# Shaping a minibinder against an FMN-binding domain protein

The target was a Zhouia protein containing an FMN-binding domain of the pyridoxamine 5'-phosphate oxidase Alr4036 family. Its binding site lay across β-strands, with adjoining loops and a short stretch of helix.

Target sequence: MIPDILEIIKTELTKGTTVEGHPFRLCAMATVGINHTARIRTVVLRDVDENLNLTFYTDKRTKKITHIRENKNVSLLFYHPGIRTQLRIEGFAMIEENESVIQDLWSKIHKDAQKDYTSAEAPGTKIGDPDFITHLEDEHYFTVIRVLSQKIDYFELKPKKHVRAAFSFEDGYKWNGTFLVP

Starting binder, 91 residues: NEEPISLDDAIDVIMNIIMIVMGMGPEDVSADAVQELLSMLESVKGQISEEQYEELKEALIQMGEDKDEKSQRKAVSKLYQVFMDLMKKQQ

In silico complex, binder last:
Amino acid sequence: MIPDILEIIKTELTKGTTVEGHPFRLCAMATVGINHTARIRTVVLRDVDENLNLTFYTDKRTKKITHIRENKNVSLLFYHPGIRTQLRIEGFAMIEENESVIQDLWSKIHKDAQKDYTSAEAPGTKIGDPDFITHLEDEHYFTVIRVLSQKIDYFELKPKKHVRAAFSFEDGYKWNGTFLVP
Amino acid sequence: NEEPISLDDAIDVIMNIIMIVMGMGPEDVSADAVQELLSMLESVKGQISEEQYEELKEALIQMGEDKDEKSQRKAVSKLYQVFMDLMKKQQ
Repeated sequence: MIPDILEIIKTELTKGTTVEGHPFRLCAMATVGINHTARIRTVVLRDVDENLNLTFYTDKRTKKITHIRENKNVSLLFYHPGIRTQLRIEGFAMIEENESVIQDLWSKIHKDAQKDYTSAEAPGTKIGDPDFITHLEDEHYFTVIRVLSQKIDYFELKPKKHVRAAFSFEDGYKWNGTFLVP
Repeated sequence: NEEPISLDDAIDVIMNIIMIVMGMGPEDVSADAVQELLSMLESVKGQISEEQYEELKEALIQMGEDKDEKSQRKAVSKLYQVFMDLMKKQQ
């Protein structure tokens, strides 16, 4: 039933943020590139709220940040091979601008993981030796992407009958779902 | 600081308000949080109607007074409608 599918979506996304090794920890994030090109990369799911809005961390120098500032539309693709389930989430992305929120989240990141955001050269910069990367001591480029989720496409492969459902976030507080032809 | 806000910036502010409100526990909405949200709302007055502004202001104030899911959902719903109206203007 549609309410059961929504509960599965909520449960599995929450597990993606809390259970080590859960397949929903990683997803593909699609952004609109500068020349209207399709741009995509893997991102790590950091938080999910009760309305299925999503939080990701990144380096503010990455191209996904430039893309989001120009066009807020993003699409996210999750796949869980154990339950043969694909989840596509479409929404609007925002870059967190509140420095106190950024600093609070930064302080909670384990020191080893903080190095992901402190390289002297931006992610994607050409280098001759992967072991030759300089890290800043007192500066970081950590930032936060929040996604206001608007639509969900759920597709589950079943031996006899596949299940597909679409959900739309309506009235600012509820998800309404319907079955689709798979 | 007294320059009119652009449509793009107003959309970003409204979206940020939505995300802040959705991230708060309704029982934990402080007077300071409401005041900050109202200040953010005031910054978008140049891009929304007086009626929209007053309805959002009233909803945010009520959310801080009632501290329950119902008032929080009402505020989010009104914010969402304004957000969608602004997104249409952007087209």

All structures and binding effects described here were computed, not measured. The binder faced the target with helices 1 and 4. Each design was made from the best so far, called the baseline, and its replacements were kept only if predicted binding improved.

## 1. M87Q

Binder Met87, on helix 4, rested against target Phe92. Following M87Q, the target was predicted to be bound less well than by the baseline. No reliable pose emerged, but a polar amide probably suited the aromatic ring less than methionine did.

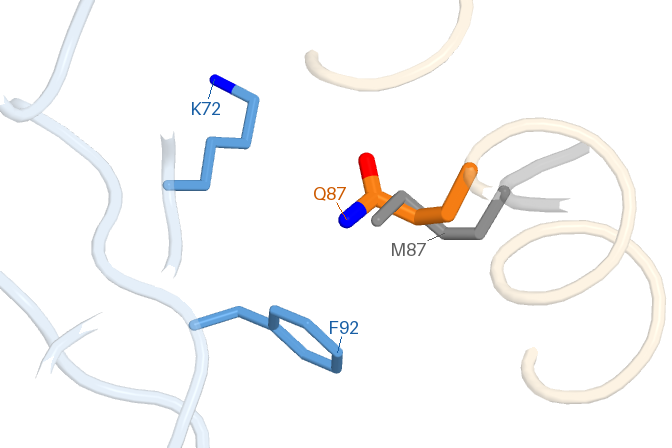
M87Q beside target Lys72 and Phe92, with the old side chain gray, the new one orange and target residues blue. Only one of the repeated predictions is pictured each time, with dashes for its possible hydrogen bonds; the description keeps to bonds found in a majority of the models.

## 2. M15I/M19I/G23N/A59L

On binder helix 1, Met15 touched target Lys72, Phe92, Ala93, Met94 and Leu148, while Met19 touched target Met94 and Arg146. Binder Gly23 and Ala59 (helix 3) had no steady partners. With all four replaced, predicted affinity rose, and this design became the baseline.

Binder Ile15 lay against target Met94 and Leu148, Ile19 met target Arg146, and Asn23 hydrogen-bonded to target Asp49. Binder Leu59 made no lasting contact, while Asp8 gained a salt bridge to target Lys72. Compact hydrophobic side chains and the new polar bonds may have helped, but no single replacement could be credited.

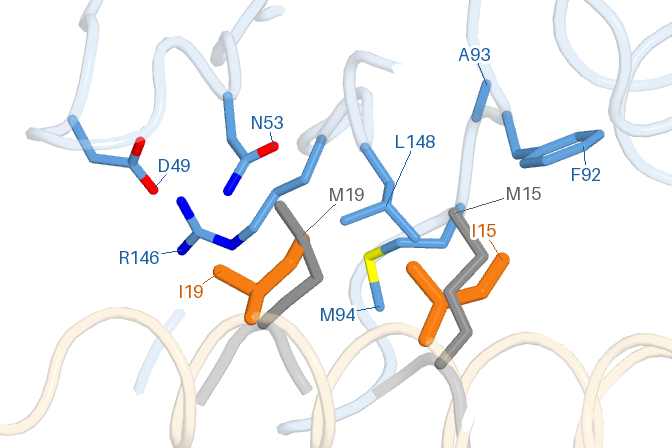
M15I and M19I with target Phe92, Met94, Arg146 and Leu148.

## 3. D8E

Binder Asp8, on helix 1, formed salt bridges with target Arg69 and Lys72. The result for D8E was that predicted binding held about steady, so the baseline stood. Glutamate still touched target Arg69 but made neither bridge, suggesting that these charge pairs contributed little overall.

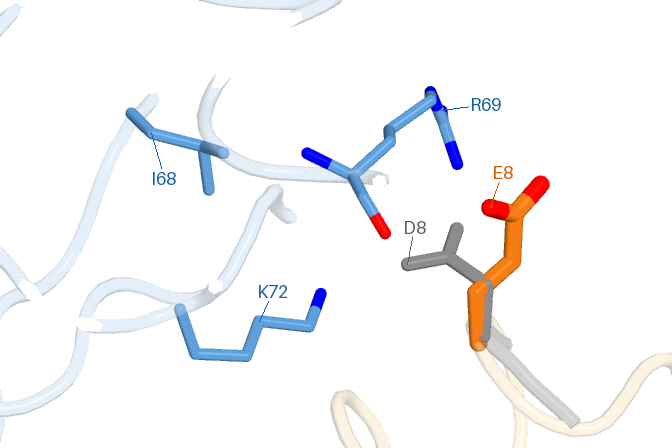
D8E with target Ile68, Arg69 and Lys72.

## 4. I18L

Binder Ile18, on helix 1, contacted target Leu148. When modeled, I18L appeared to impair binding severely. The binder could not be placed reliably. Since the two side chains are isomers, shape probably mattered here beyond hydrophobicity.

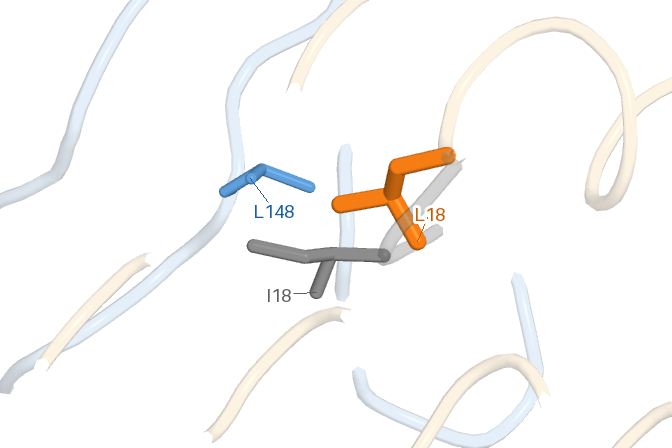
I18L beside target Leu148.

## 5. M22F/Y80V

Binder Met22, on helix 1, touched target Asn51, Leu148 and Phe169. Binder Tyr80, on helix 4, touched target Leu148 and Gly172 and hydrogen-bonded to target Gln150. With M22F/Y80V in place, the binder was predicted to fall far short of the baseline. Its position was uncertain. A rigid phenyl ring may have crowded the site, and valine lacked tyrosine's reach and hydroxyl, but the effects could not be separated.

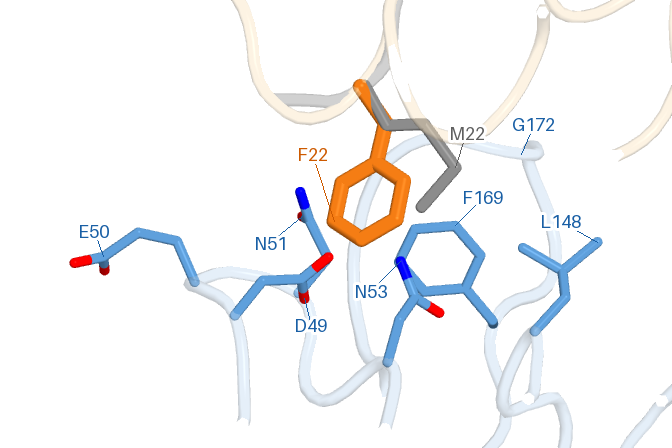
M22F, laid onto the earlier pose, near target Asn51, Leu148 and Phe169.

## 6. D12W

Binder Asp12, on helix 1, formed a salt bridge with target Lys72, touched target Met94 and lay near the like charge of target Glu97. After D12W, the target was expected to be bound far more weakly than by the baseline. No dependable pose was found. Lost charge pairing, perhaps compounded by bulk, was a plausible cause.

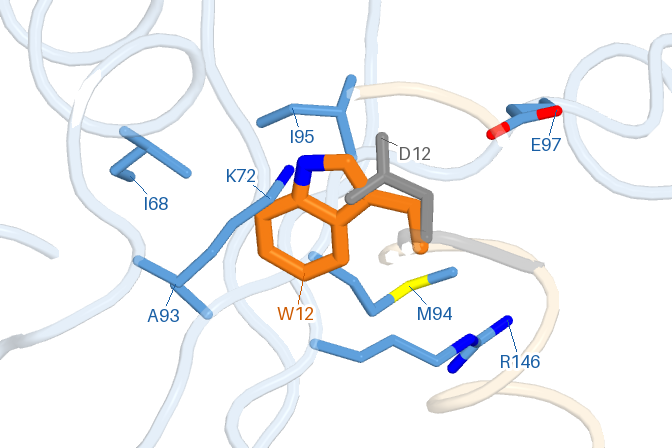
D12W, laid onto the earlier pose, near target Lys72, Met94 and Glu97.

## 7. M22R

Besides touching target Leu148 and Phe169, binder Met22 made a backbone hydrogen bond to target Asn51. For M22R, predicted affinity went up, giving a new baseline. Arginine retained the contacts with target Asn51 and Phe169 but left target Leu148. These contacts did not explain the gain, although positive charge may have suited the neighborhood of target Asp49.

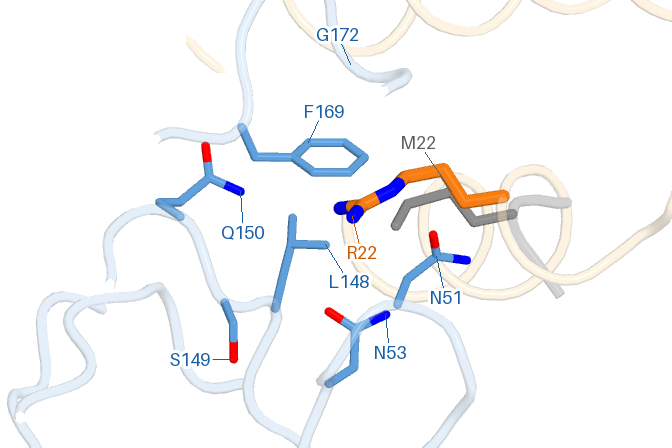
M22R with target Asn51, Leu148 and Phe169.

## 8. I11W

Binder Ile11, on helix 1, leaned on target Lys72. The finding for I11W was that computed binding deteriorated. Tryptophan reached target Glu70 as well as Lys72, but binder Met87 lost target Lys72, and binder Gln90 lost its hydrogen bond to target Arg69. The large ring may have displaced the end of helix 4.

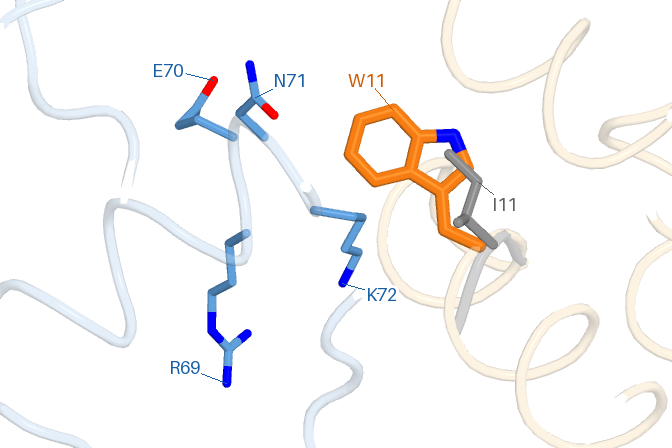
I11W with target Arg69, Glu70 and Lys72.

## 9. D12A

Binder Asp12, the partner of target Lys72 and Met94, was replaced by alanine. In the model, this appeared to weaken binding greatly. No trustworthy pose resulted. That both small and large replacements fared badly suggested that the carboxylate itself mattered.

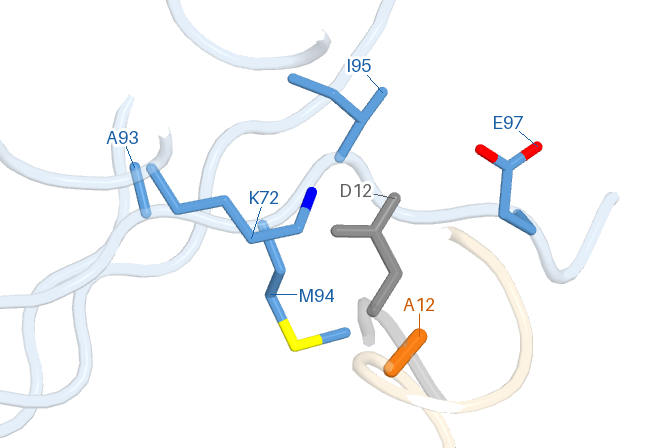
D12A with target Lys72, Met94 and Glu97.

## 10. Q90E

Binder Gln90, on helix 4, hydrogen-bonded to the backbone of target Arg69. Carrying Q90E, the binder was predicted to underperform the baseline. Glutamate only grazed target Arg69, Glu70 and Lys72, and binder Asp9 lost its salt bridge to target Arg69. A likely reason was that a carboxylate, unlike an amide, cannot donate a hydrogen bond to a backbone carbonyl.

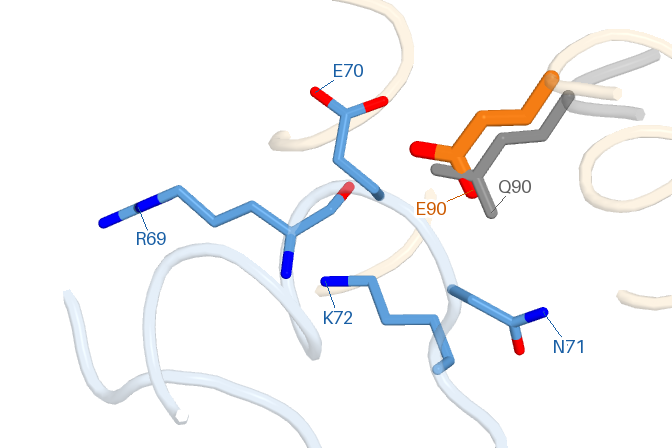
Q90E with target Arg69, Glu70 and Lys72.

## 11. I19L

In this baseline, binder Ile19 on helix 1 sat against target Leu148. Following I19L, the target was predicted to be held far less well. Leucine touched target Asn53, Arg146 and Leu148, yet binder Asp9, Asn23 and Gln72 lost polar bonds to target Arg69, Asn51 and Tyr173, respectively. The altered branching may have shifted the whole binder.

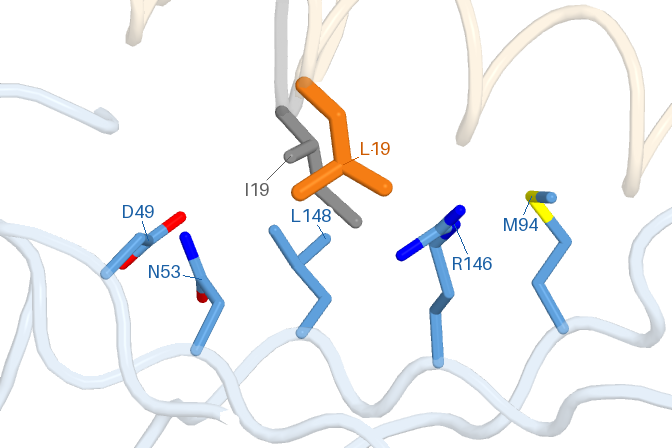
I19L with target Asn53, Arg146 and Leu148.

## 12. N23D

Binder Asn23, on helix 1, hydrogen-bonded to target Asp49 and Asn51. With N23D, predicted affinity dropped sharply. The pose was unresolved, but exchanging a hydrogen-bond donor for a negative charge probably repelled target Asp49.

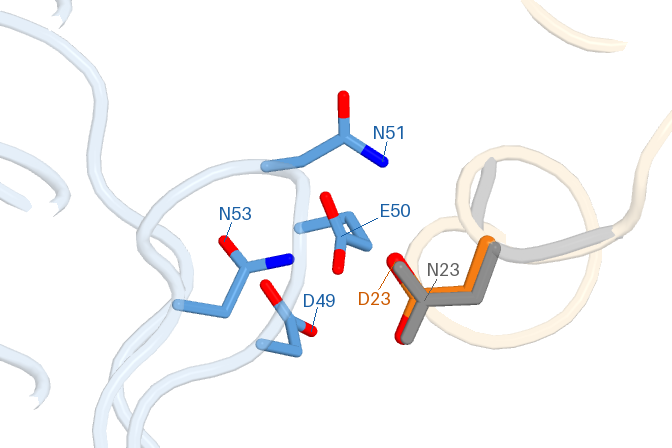
N23D, laid onto the earlier pose, near target Asp49 and Asn51.

## 13. I15T

Binder Ile15 nestled against target Met94 and Leu148. The upshot of I15T was a large decline in computed binding. No convincing placement emerged. Threonine kept the β-branch but was presumably too small and polar for this hydrophobic patch.

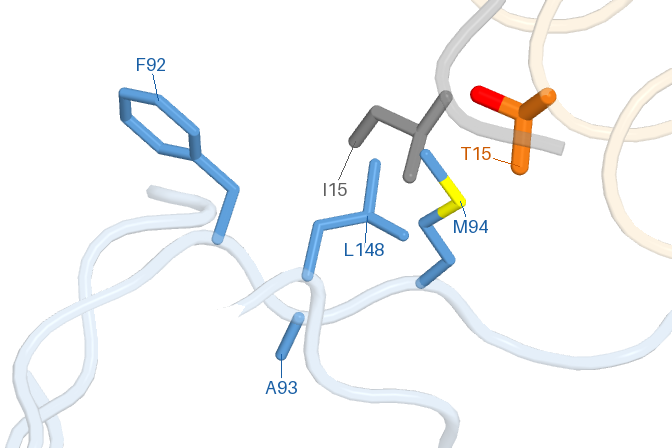
I15T with target Phe92, Met94 and Leu148.

## 14. I19N

Binder Ile19, against target Leu148, was replaced by asparagine. As modeled, the change appeared to impair binding. Asparagine met target Met94 instead. Binder Arg22 gained a salt bridge to target Asp49, while binder Asp8 lost its bridges to target Arg69 and Lys72. As with leucine, the distant changes suggested that isoleucine helped seat helix 1.

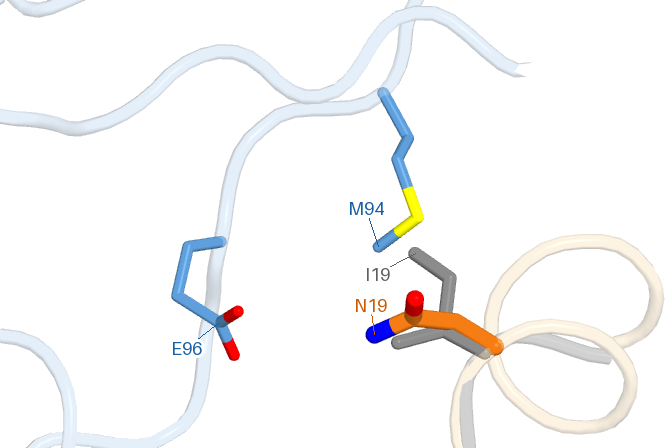
I19N near target Met94 and Glu96, with the old binder laid onto the new pose.

## 15. F83L

Binder Phe83, on helix 4, contacted target Phe92. With F83L in place, the binder was predicted to outbind the baseline by a wide margin, and it became the new baseline.

Leucine kept the contact with target Phe92. Binder Asp12 gained a hydrogen bond to the backbone of target Ile95, and binder Gln91 gained one to target Asn71. Binder Gln72 lost its bond to target Tyr173, and binder Met87 left target Lys72. The smaller hydrophobic side chain may have let the helices settle more favorably.

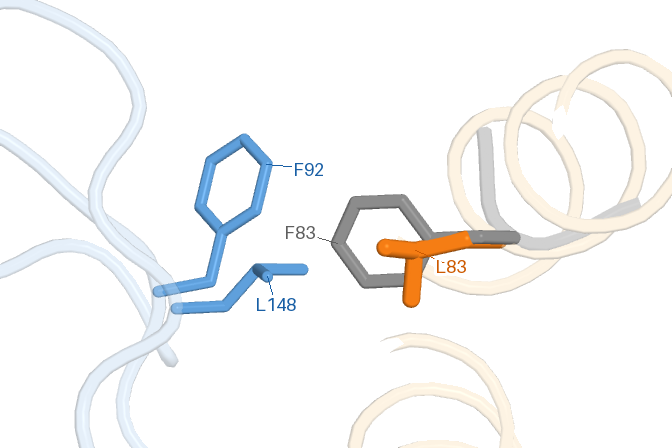
F83L with target Phe92 and Leu148.

## 16. D8S/D9Q

On binder helix 1, Asp8 formed salt bridges with target Arg69 and Lys72. Binder Asp9 paired with target Arg69 but lay near target Glu97. After D8S/D9Q, the target was expected to be bound better than by the baseline, and both replacements were carried forward.

Serine hydrogen-bonded to target Lys72 and the backbone of target Arg69, whereas glutamine had no steady partner. Binder Gln72 and Gln90 gained packing against target Tyr173 and Glu70, respectively. The new hydrogen bonds, relief of charge repulsion or both could have been responsible.

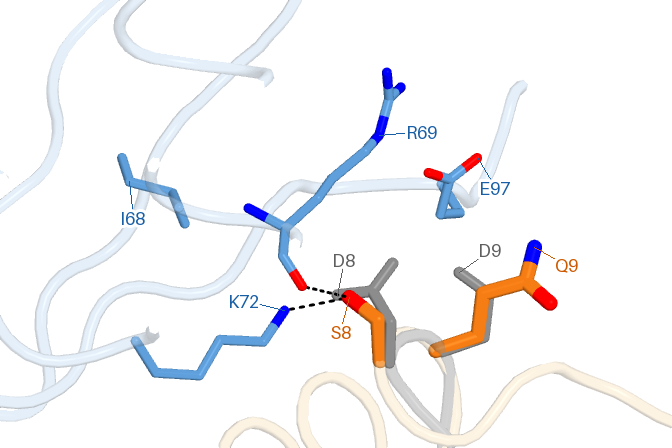
D8S/D9Q with target Arg69, Lys72 and Glu97.

## 17. M24T/M87Q

Binder Met24 lay in a loop without lasting target contact, while binder Met87 touched target Phe92. For M24T/M87Q, predicted affinity fell steeply. No reliable pose remained. M87Q alone had been unfavorable in the starting binder, making it the likelier cause, although M24T may have contributed.

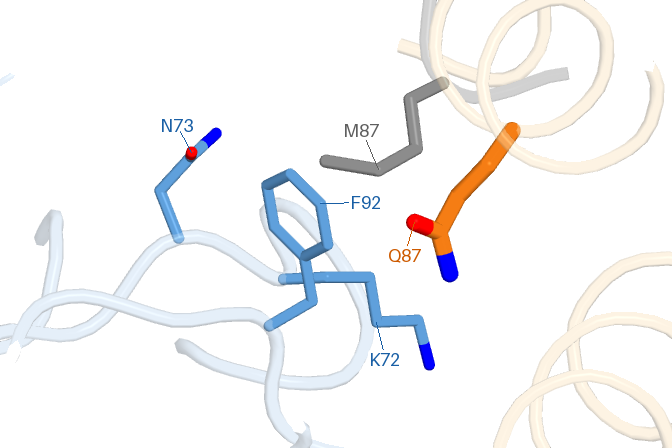
M87Q, laid onto the earlier pose, near target Lys72, Asn73 and Phe92.

## 18. I15L/R22E/Y80H/L83A

Binder Ile15 touched target Phe92, Met94 and Leu148, and binder Arg22 met target Asn51 and Phe169. Binder Tyr80 contacted target Leu148, Gln150 and Gly172, and binder Leu83 rested on target Phe92. The outcome of replacing all four was that computed binding deteriorated greatly.

Leucine lost target Leu148, histidine only brushed tyrosine's former partners, and alanine no longer reached target Phe92. Glutamate kept arginine's contacts and added a hydrogen bond to target Asn53. Thinner packing probably hurt, but no one replacement could be blamed.

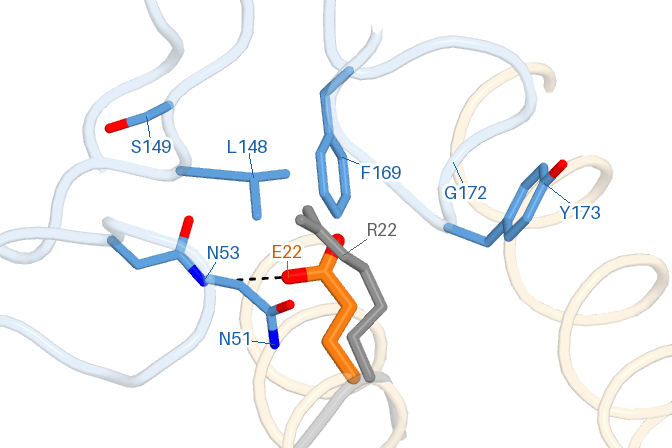
R22E with target Asn51, Asn53 and Phe169.

## What the predictions favored

Design 16 was the best overall, carrying D8S/D9Q/M15I/M19I/M22R/G23N/A59L/F83L. It was predicted to bind far better than the starting binder, with a confidently modeled interface.

Final sequence: NEEPISLSQAIDVIINIIIIVRNMGPEDVSADAVQELLSMLESVKGQISEEQYEELKELLIQMGEDKDEKSQRKAVSKLYQVLMDLMKKQQ

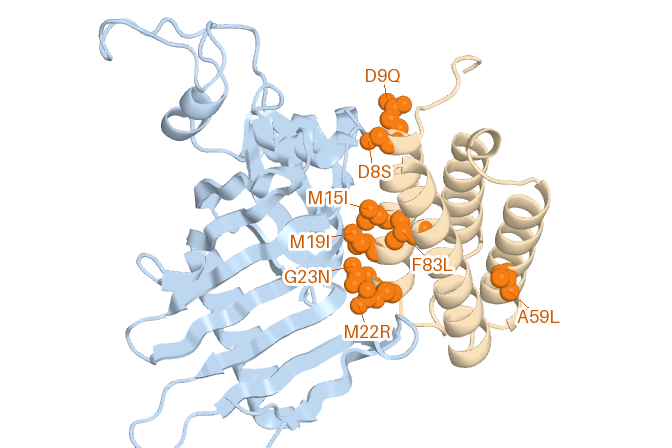
The final complex, with the target pale blue, the binder pale orange and side chains that differ from the start as orange spheres.

The predictions favored a closely fitted hydrophobic center. Binder Ile15, Ile18 and Ile19 gathered around target Leu148, joined by binder Tyr80, which also hydrogen-bonded to target Gln150. Binder Leu83, Met84 and Met87 covered target Phe92.

Around this center, they favored specific polar residues on the binder: Asp12 for target Lys72, Arg22 along target Phe169, Asn23 for target Asp49 and Asn51, and Gln90 for the backbone of target Arg69. Neutral polar residues at binder positions 8 and 9 were preferred as a pair.

The binder changes to avoid, by these predictions, were leucine at 18 or 19, polar side chains at 15, 19 or 87, tryptophan at 11, removal of the carboxylate at 12, and acids in place of the amides at 23 and 90.